The target is a cold-shock DNA-binding domain protein from Pediococcus, and the binder is a 122-residue nanobody. All structures and binding outcomes here are computed predictions, not experimental measurements.

Target sequence: MGNLETGTVTSFDKTKGYGFIELDNGEKAFVHYSAVQSDDFKTLDENEVVQLMVAEGPKGLVAVKVFRKGEQD

Starting design: QVQLQESGGGSVQPGGSLTLSCAASGYTDDIQAMGWFRQAPGKENEGVAAIWLVIGVTTYADSVKGRFTISRDNAKDTVYLRMNSLKPEDTAIYYCASLEIDFEDESDYIYWGQGTQVTVSS

In silico complex, binder last:
């Protein structure tokens, strides 16, 4: 289990269902909508601040769990 | 620079099963997802199933849920599509595809295989 990070959604294509998050340390993580922890809608908005857990992929970080402000707990 | 090779297509009776495979070779480090599309005569290309690498999530078209299963051999860059309970409507050319994403400029690109024919008829 990785540490919980904070980041800002820099892009998210709602039709394709993926985009990118820039972590507070400047690193970029890829995000697919299925990583969003929500009971209903799994989406993100540009410039949204989120908390996330990341894993190392072949080309960089991948978000494995993303928590939106409205999805606290 | 990624090359995709499909195999496993053929003819089968309704209710039968087939398993397709797709081997990716070349520079595979940029691949974020692999999956299957199909095109039946006179229809548009349809996404069938995909598997997202690092996170491991699978997605399916509603028309194949419960009948098709996509899986991946992580030791090889190979994905499989197990197709059960096949129907005449599943007749199509099935294309393997890989989604690559450049983290620098965030552009995406889909590489396609040459396709393999699946025919479901009596």
């Amino acid at each position: 289990m990785g540490n919980l990070e904070t980041g800002t959604v820099t892009s998210f294509d709602k039709t394709k269902g993926y985009g990118f998050i820039e972590l507070d340390n400047g690193e970029k993580a890829f995000v697919h909508y299925s990583a969003v922890q929500s009971d209903d809608f799994k989406t993100l908005d540009e410039n949204e601040v989120v908390q996330l857990m990341v894993a190392e992929g072949p080309k960089g970080l991948v978000a494995v769990k993303v928590f939106r402000k409205g999805e606290q707990d | 620079q990624v090359q995709l090779q499909e195999s496993g297509g053929g003819s089968v009776q309704p209710g039968g099963s087939l398993t397709l495979s797709c081997a990716a070779s070349g520079y595979t480090d940029d691949i974020q997802a692999m999956g299957w599309f199909r095109q039946a005569p006179g229809k548009e290309n349809e996404g069938v199933a995909a598997i997202w690498l690092v996170i491991g999530v699978t997605t399916y078209a509603d028309s194949v849920k419960g009948r098709f299963t996509i899986s991946r051999d992580n030791a090889k860059d190979t994905v499989y599509l197990r197709m059960n309970s096949l129907k005449p409507e599943d007749t199509a050319i099935y294309y393997c595809a890989s989604l690559e994403i450049d983290f620098e400029d965030e552009s995406d690109y889909i590489y396609w295989g040459q396709g393999t024919q699946v025919t479901v008829s009596s």

Numbering is sequential along each chain and follows no antibody scheme.

The binder's CDR3 lies across the target's aromatic residues Tyr18, Phe20 and Phe30, using Leu99, Ile101 and Phe103, while its Glu106 and Asp108 pair with target lysines. In CDR2, Trp52 joins this patch, and Val54, Ile55 and Val57 touch target Val62, Val64 and Ser34, respectively. Asp30 in CDR1 reaches target Lys59.

## Candidate 1: E106Y

Glu106 in CDR3 hydrogen-bonds to target Ser11, rests against Phe20 and forms a salt bridge with Lys28. With E106Y, the binder is predicted to end up binding worse. The variant cannot be placed reliably, but losing the carboxylate that serves both polar partners is a plausible cause.

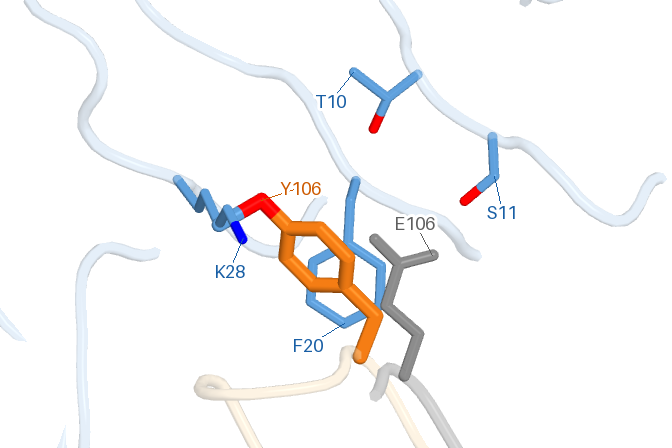
E106Y beside target Thr10, Ser11, Phe20 and Lys28, with the old side chain gray, the new one orange and target residues blue. Each close-up shows one of several predicted models, with close polar atoms joined by dashes; a bond that most other predictions lack is treated as absent in the text.

## Candidate 2: Y27R

Tyr27 in CDR1 only grazes target Lys59. Once Y27R is made, the modelled interaction is about as strong as before. Arginine finds no lasting partner, suggesting a peripheral position. Tyr27 stays.

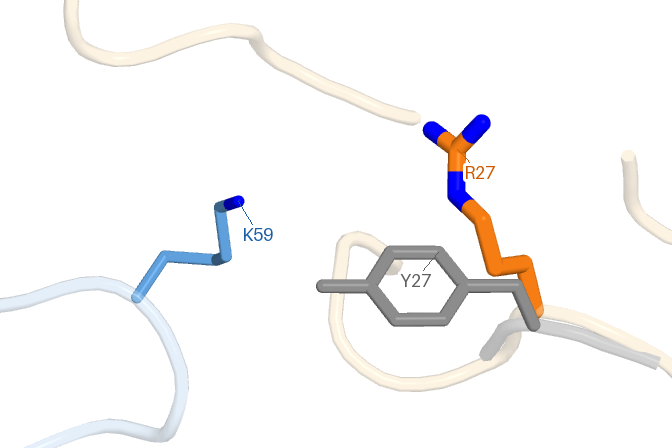
Y27R beside target Lys59.

## Candidate 3: I101K

Ile101 in CDR3 sits against target Tyr18, Phe20 and Phe30. Relative to the working design, I101K greatly weakens the predicted association. No dependable binding arrangement emerges. Burying a charged amine among these rings probably costs more than the remaining packing can repay.

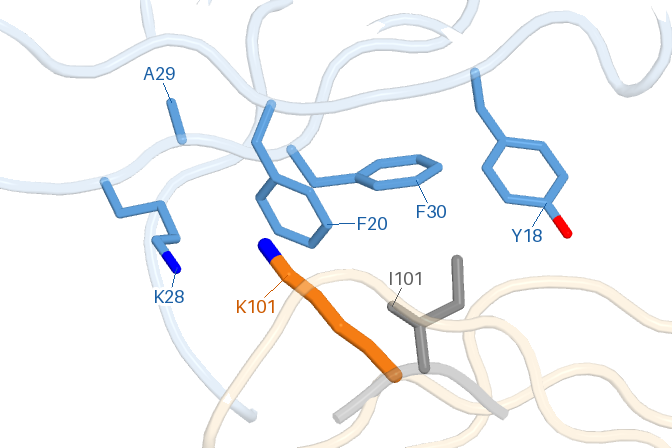
I101K, laid onto the earlier design's pose, with target Tyr18, Phe20 and Phe30.

## Candidate 4: D108N

Asp108 in CDR3 forms a salt bridge with target Lys16 and both touches and hydrogen-bonds to Tyr18. With D108N, computed affinity worsens. The new contacts are uncertain, but asparagine is nearly the same size, which points to the lost charge.

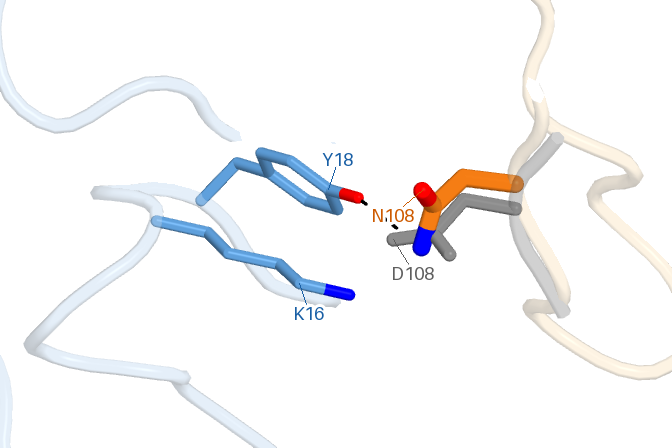
D108N with target Lys16 and Tyr18.

## Candidate 5: D30G

Asp30 in CDR1 lies against target Lys59 and forms a salt bridge with it. The D30G variant is predicted to bind about as tightly as the working design. Glycine hardly reaches the lysine, so this salt bridge appears dispensable. The mutation is not carried forward.

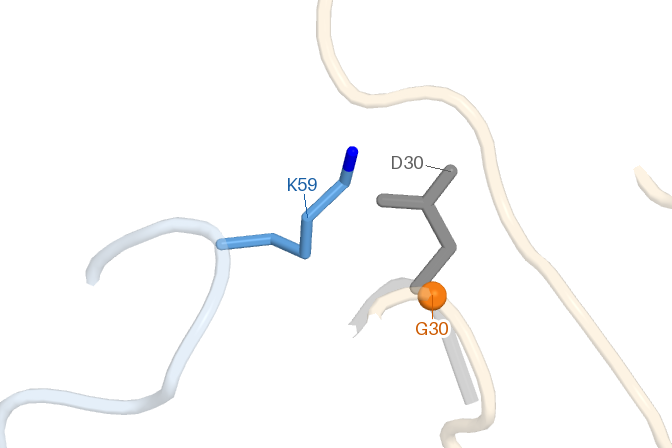
D30G beside target Lys59.

## Candidate 6: W52H

Trp52 in CDR2 contacts target Tyr18, Phe30 and His32. Against the working design, the W52H variant loses on predicted affinity. Its placement is too uncertain for contacts to explain the loss.

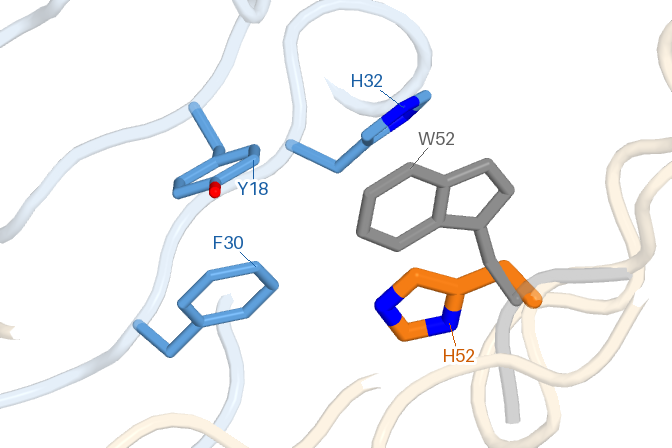
W52H with target Tyr18, Phe30 and His32.

## Candidate 7: E106R

E106R reverses the charge of the glutamate that meets target Ser11, Phe20 and Lys28. The binder ends up with worse predicted binding. No clear pose results. The likely cost is the loss of glutamate's polar contacts, perhaps compounded by repulsion from target Lys28.

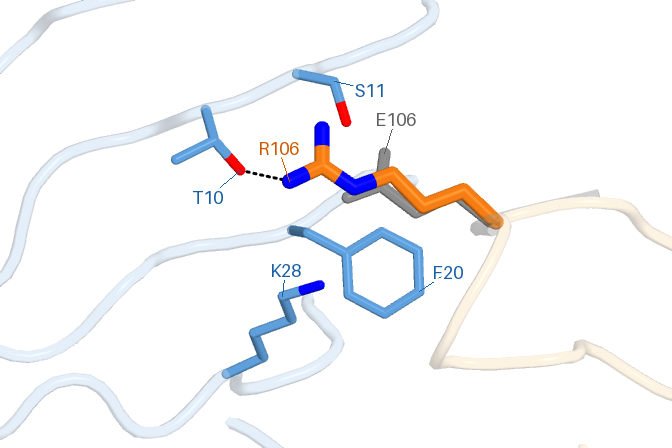
E106R with target Thr10, Ser11, Phe20 and Lys28.

## Candidate 8: W52Q

W52Q puts a flexible amide in place of the indole that touches target Tyr18, Phe30 and His32. Once it is made, the predicted strength of the interaction is roughly preserved. Gln52 keeps only the His32 contact, so lost ring area alone seems not to explain the histidine result. Trp52 stays.

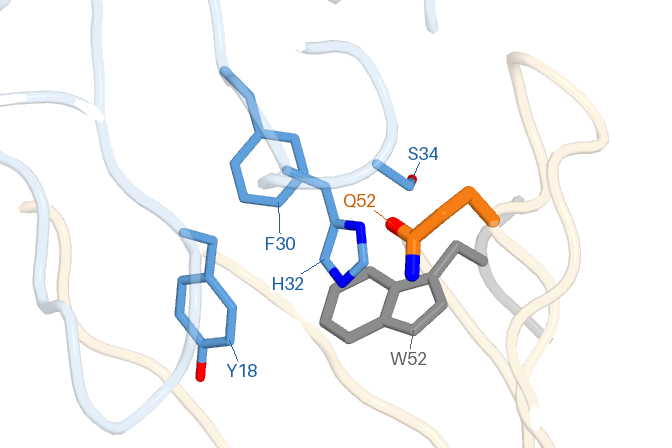
W52Q with target Tyr18, Phe30, His32 and Ser34.

## Candidate 9: D30I

D30I replaces the aspartate paired with target Lys59 with a branched hydrocarbon. Relative to the working design, it leaves the predicted association essentially unaltered. Ile30 still leans on the lysine, and binder Glu100 takes over the salt bridge, which may compensate. The working design remains the starting sequence.

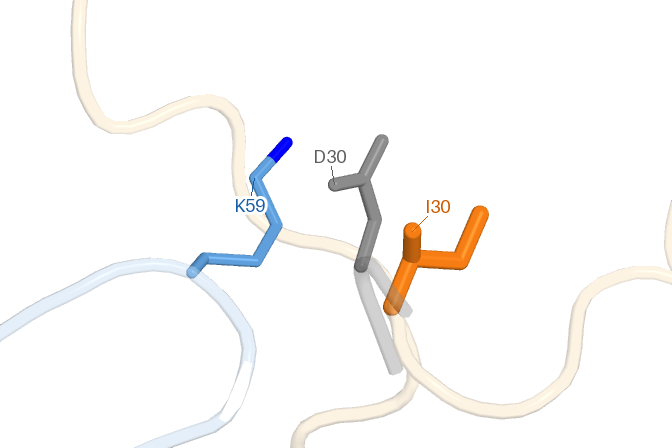
D30I beside target Lys59.

## Candidate 10: F103Y

Phe103 in CDR3 nestles among target Phe20, Phe30, Lys59 and Gly60, with a backbone hydrogen bond to Lys28. The F103Y variant is predicted to bind far more tightly and becomes the working design.

Tyr103 keeps those contacts, adds packing against target Lys28, Ala29 and Leu61, and hydrogen-bonds to the Leu61 backbone. Binder Glu104 gains a backbone hydrogen bond to target Lys28, while Glu106 now bonds to target Thr10 and rests against Lys28. Binder Ile101 loses touch with target Tyr18. The added hydroxyl probably anchors the ring and helps seat the neighbouring stretch of CDR3.

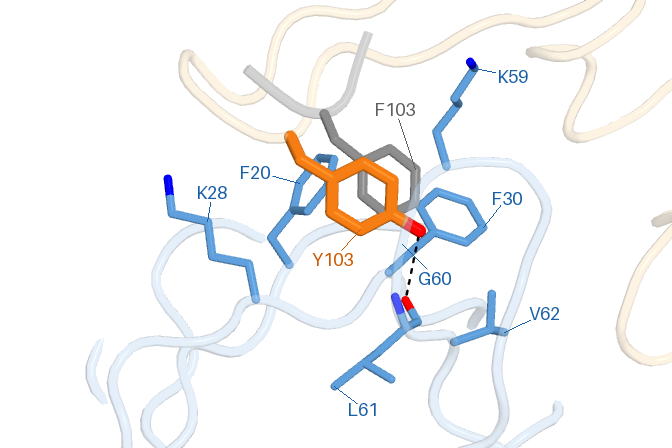
F103Y with target Phe20, Lys28, Phe30, Lys59, Gly60 and Leu61.

## Candidate 11: V54W

Val54 in CDR2 now touches target Pro58 and Val62. With V54W, computed affinity worsens. Tryptophan contacts Pro58 and Lys59 but gives up Val62, suggesting it is too bulky for the spot valine fills.

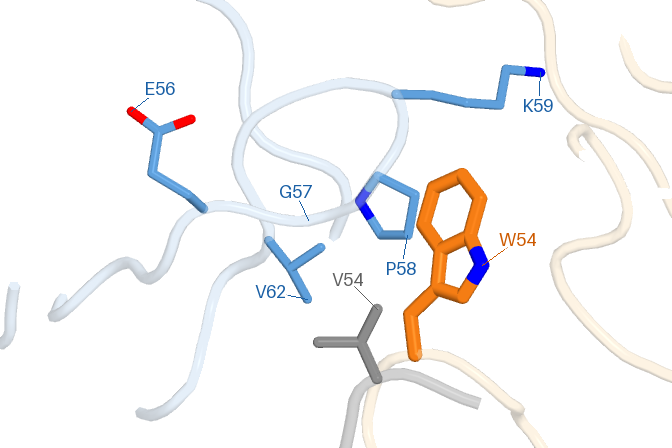
V54W with target Pro58, Lys59 and Val62.

## Candidate 12: E106D

Binder Glu106 now hydrogen-bonds to target Thr10 and Ser11, lies against Phe20 and Lys28, and pairs with the Lys28 charge. The E106D variant is expected to bind less tightly than the working design. Aspartate retains the salt bridge and Phe20 contact but loses the hydrogen bonds, and binder Glu104 loses its backbone bond to target Lys28. Charge without glutamate's reach seems insufficient.

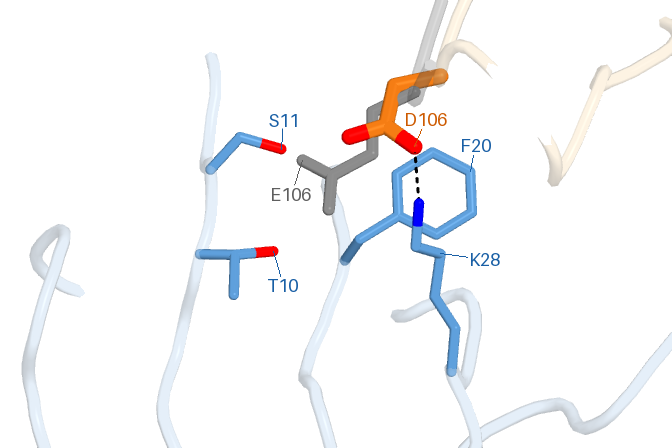
E106D with target Thr10, Ser11, Phe20 and Lys28.

## Candidate 13: E106Q

E106Q keeps the length of the side chain spanning target Thr10, Ser11, Phe20 and Lys28 while neutralising it. Against the working design, this variant loses on predicted affinity. Glutamine holds the hydrogen bonds and Phe20 contact but lets go of Lys28. The position apparently needs both length and negative charge.

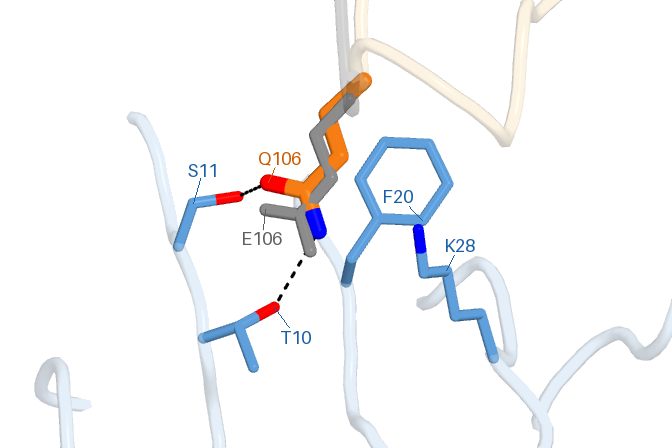
E106Q with target Thr10, Ser11, Phe20 and Lys28.

## Candidate 14: T59V

Thr59 in the binder's CDR2 just brushes target His32 and Tyr33. With T59V, which swaps a hydroxyl for a methyl, predicted binding ends up worse. Valine retains only a faint contact with Tyr33. Such marginal contacts do not explain the loss.

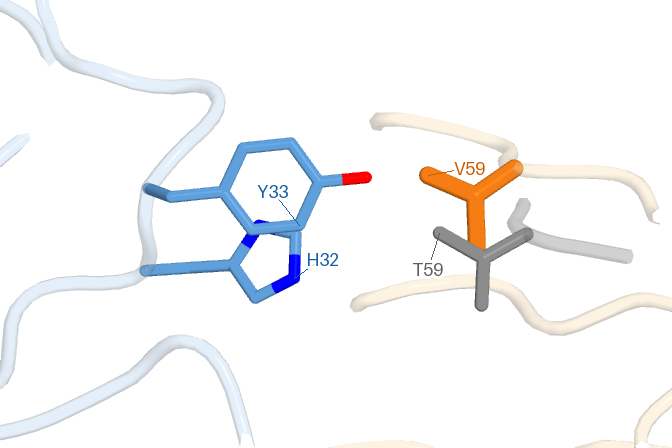
T59V beside target His32 and Tyr33.

## Candidate 15: W52F

W52F puts a smaller aromatic ring where tryptophan meets target Tyr18, Phe30 and His32. Once it is made, the modelled interaction is about as strong as in the working design. Phenylalanine reaches the same partners, so the full indole seems unnecessary. The working design keeps Trp52.

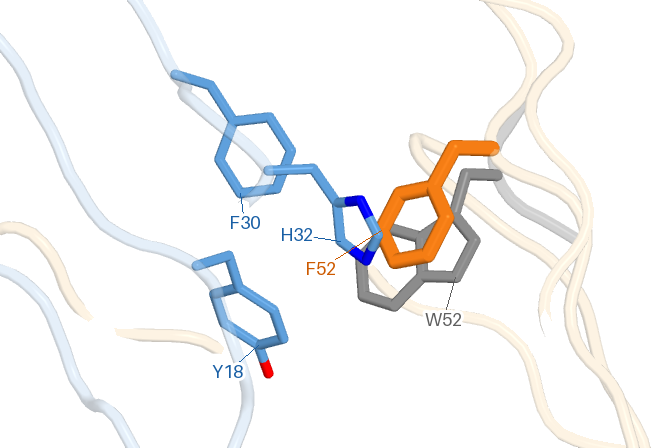
W52F with target Tyr18, Phe30 and His32.

## Candidate 16: Q32Y

Gln32 in CDR1 makes only glancing contact with target Phe30, Pro58 and Val62. Relative to the working design, Q32Y strengthens the predicted association, and it is carried forward alongside F103Y.

Tyr32 rests on target Pro58 and Val62 and hydrogen-bonds to the backbone of Lys59 and Gly60. Binder Ile55 also gains contact with target Ala35. The rigid ring probably fills underused space while presenting its hydroxyl to the target loop.

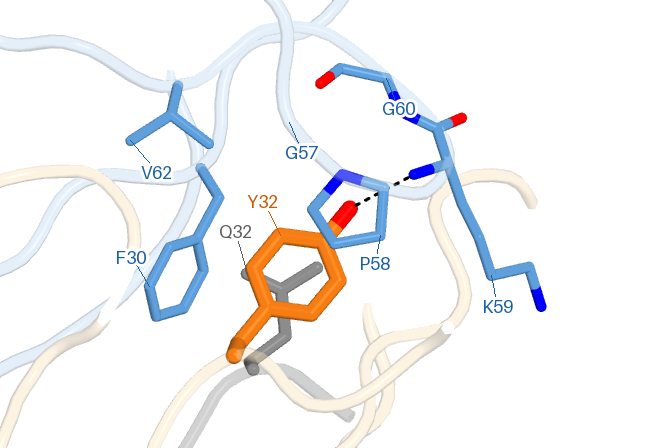
Q32Y with target Phe30, Pro58, Lys59, Gly60 and Val62.

## Candidate 17: Y103E

Binder Tyr103 lies among target Phe20, Lys28 to Phe30, and Lys59 to Leu61, now hydrogen-bonding to the backbone of both Gly60 and Leu61. With Y103E, computed affinity worsens sharply.

Glutamate still touches target Phe20, Phe30 and Gly60 and keeps the backbone bond to Lys28, but the other packing and the bonds to Gly60 and Leu61 disappear. Binder Tyr32 also loses its bond to target Gly60, while gaining contact with Lys59. A carboxylate is probably a poor substitute for a ring in this largely nonpolar site.

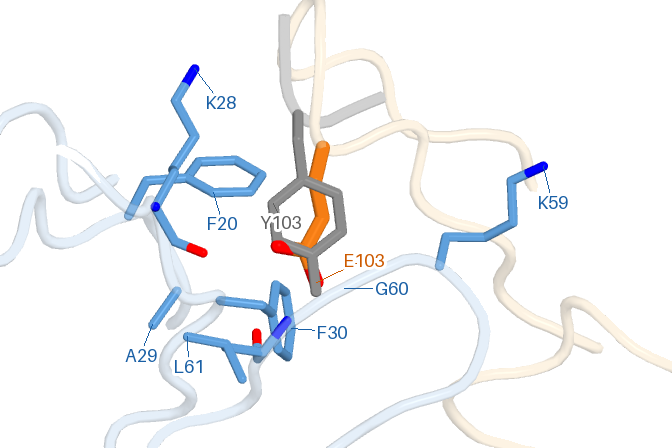
Y103E with target Phe20, Lys28, Phe30, Lys59, Gly60 and Leu61.

## Candidate 18: T59Y

T59Y enlarges the binder threonine that skims target His32 and Tyr33. The variant is predicted to bind far less tightly than the working design. Tyr59 makes no stable target contact. Elsewhere in CDR2, Trp52 gains a hydrogen bond to target His32, Ile55 moves from target Ala35 to His32, and Val57 touches target Ser34. This may reflect an unfavorable loop shift, though the contacts alone do not account for so large a loss.

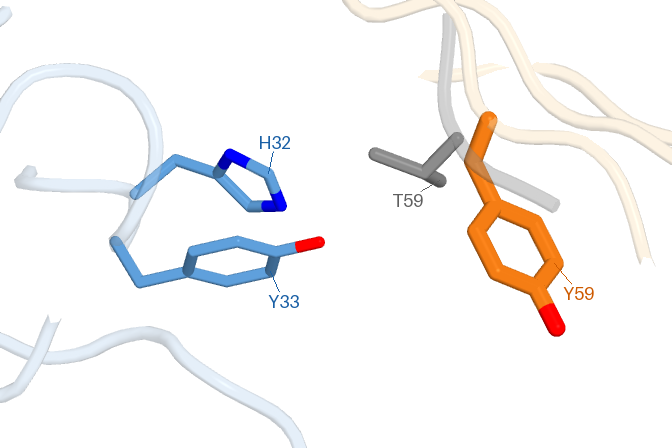
T59Y beside target His32 and Tyr33.

## Final design

The best design carries Q32Y and F103Y. It is predicted to bind far better than the start, with moderate confidence in the modelled interface.

Final sequence: QVQLQESGGGSVQPGGSLTLSCAASGYTDDIYAMGWFRQAPGKENEGVAAIWLVIGVTTYADSVKGRFTISRDNAKDTVYLRMNSLKPEDTAIYYCASLEIDYEDESDYIYWGQGTQVTVSS

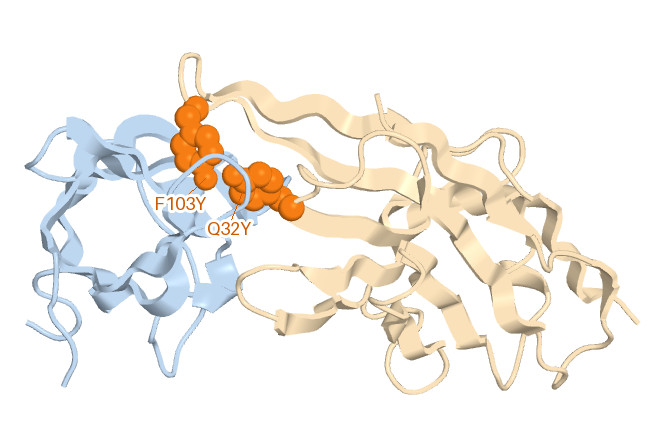
The final complex, with the target pale blue, the binder pale orange and the Q32Y and F103Y side chains as orange spheres.

## What this target wants

The predictions favor a binder that covers the target's Tyr18, Phe20 and Phe30 with hydrophobic side chains and hydrogen-bonds to its backbone from Lys59 to Leu61. Tyrosine at binder position 103 does both, and tyrosine at 32 adds another hold on that backbone. They also favor a nonpolar residue such as isoleucine at 101, glutamate at 106 for both reach and charge, and aspartate at 108 opposite target Lys16.

Binder positions 27 and 30 tolerate the mutations tried, and 52 accepts phenylalanine or glutamine but not histidine. Val54 and Thr59 are best left in place. The predictions argue against charged residues at 101 or 103, removing the negative charge at 106 or 108, shortening 106, and adding large rings at 54 or 59.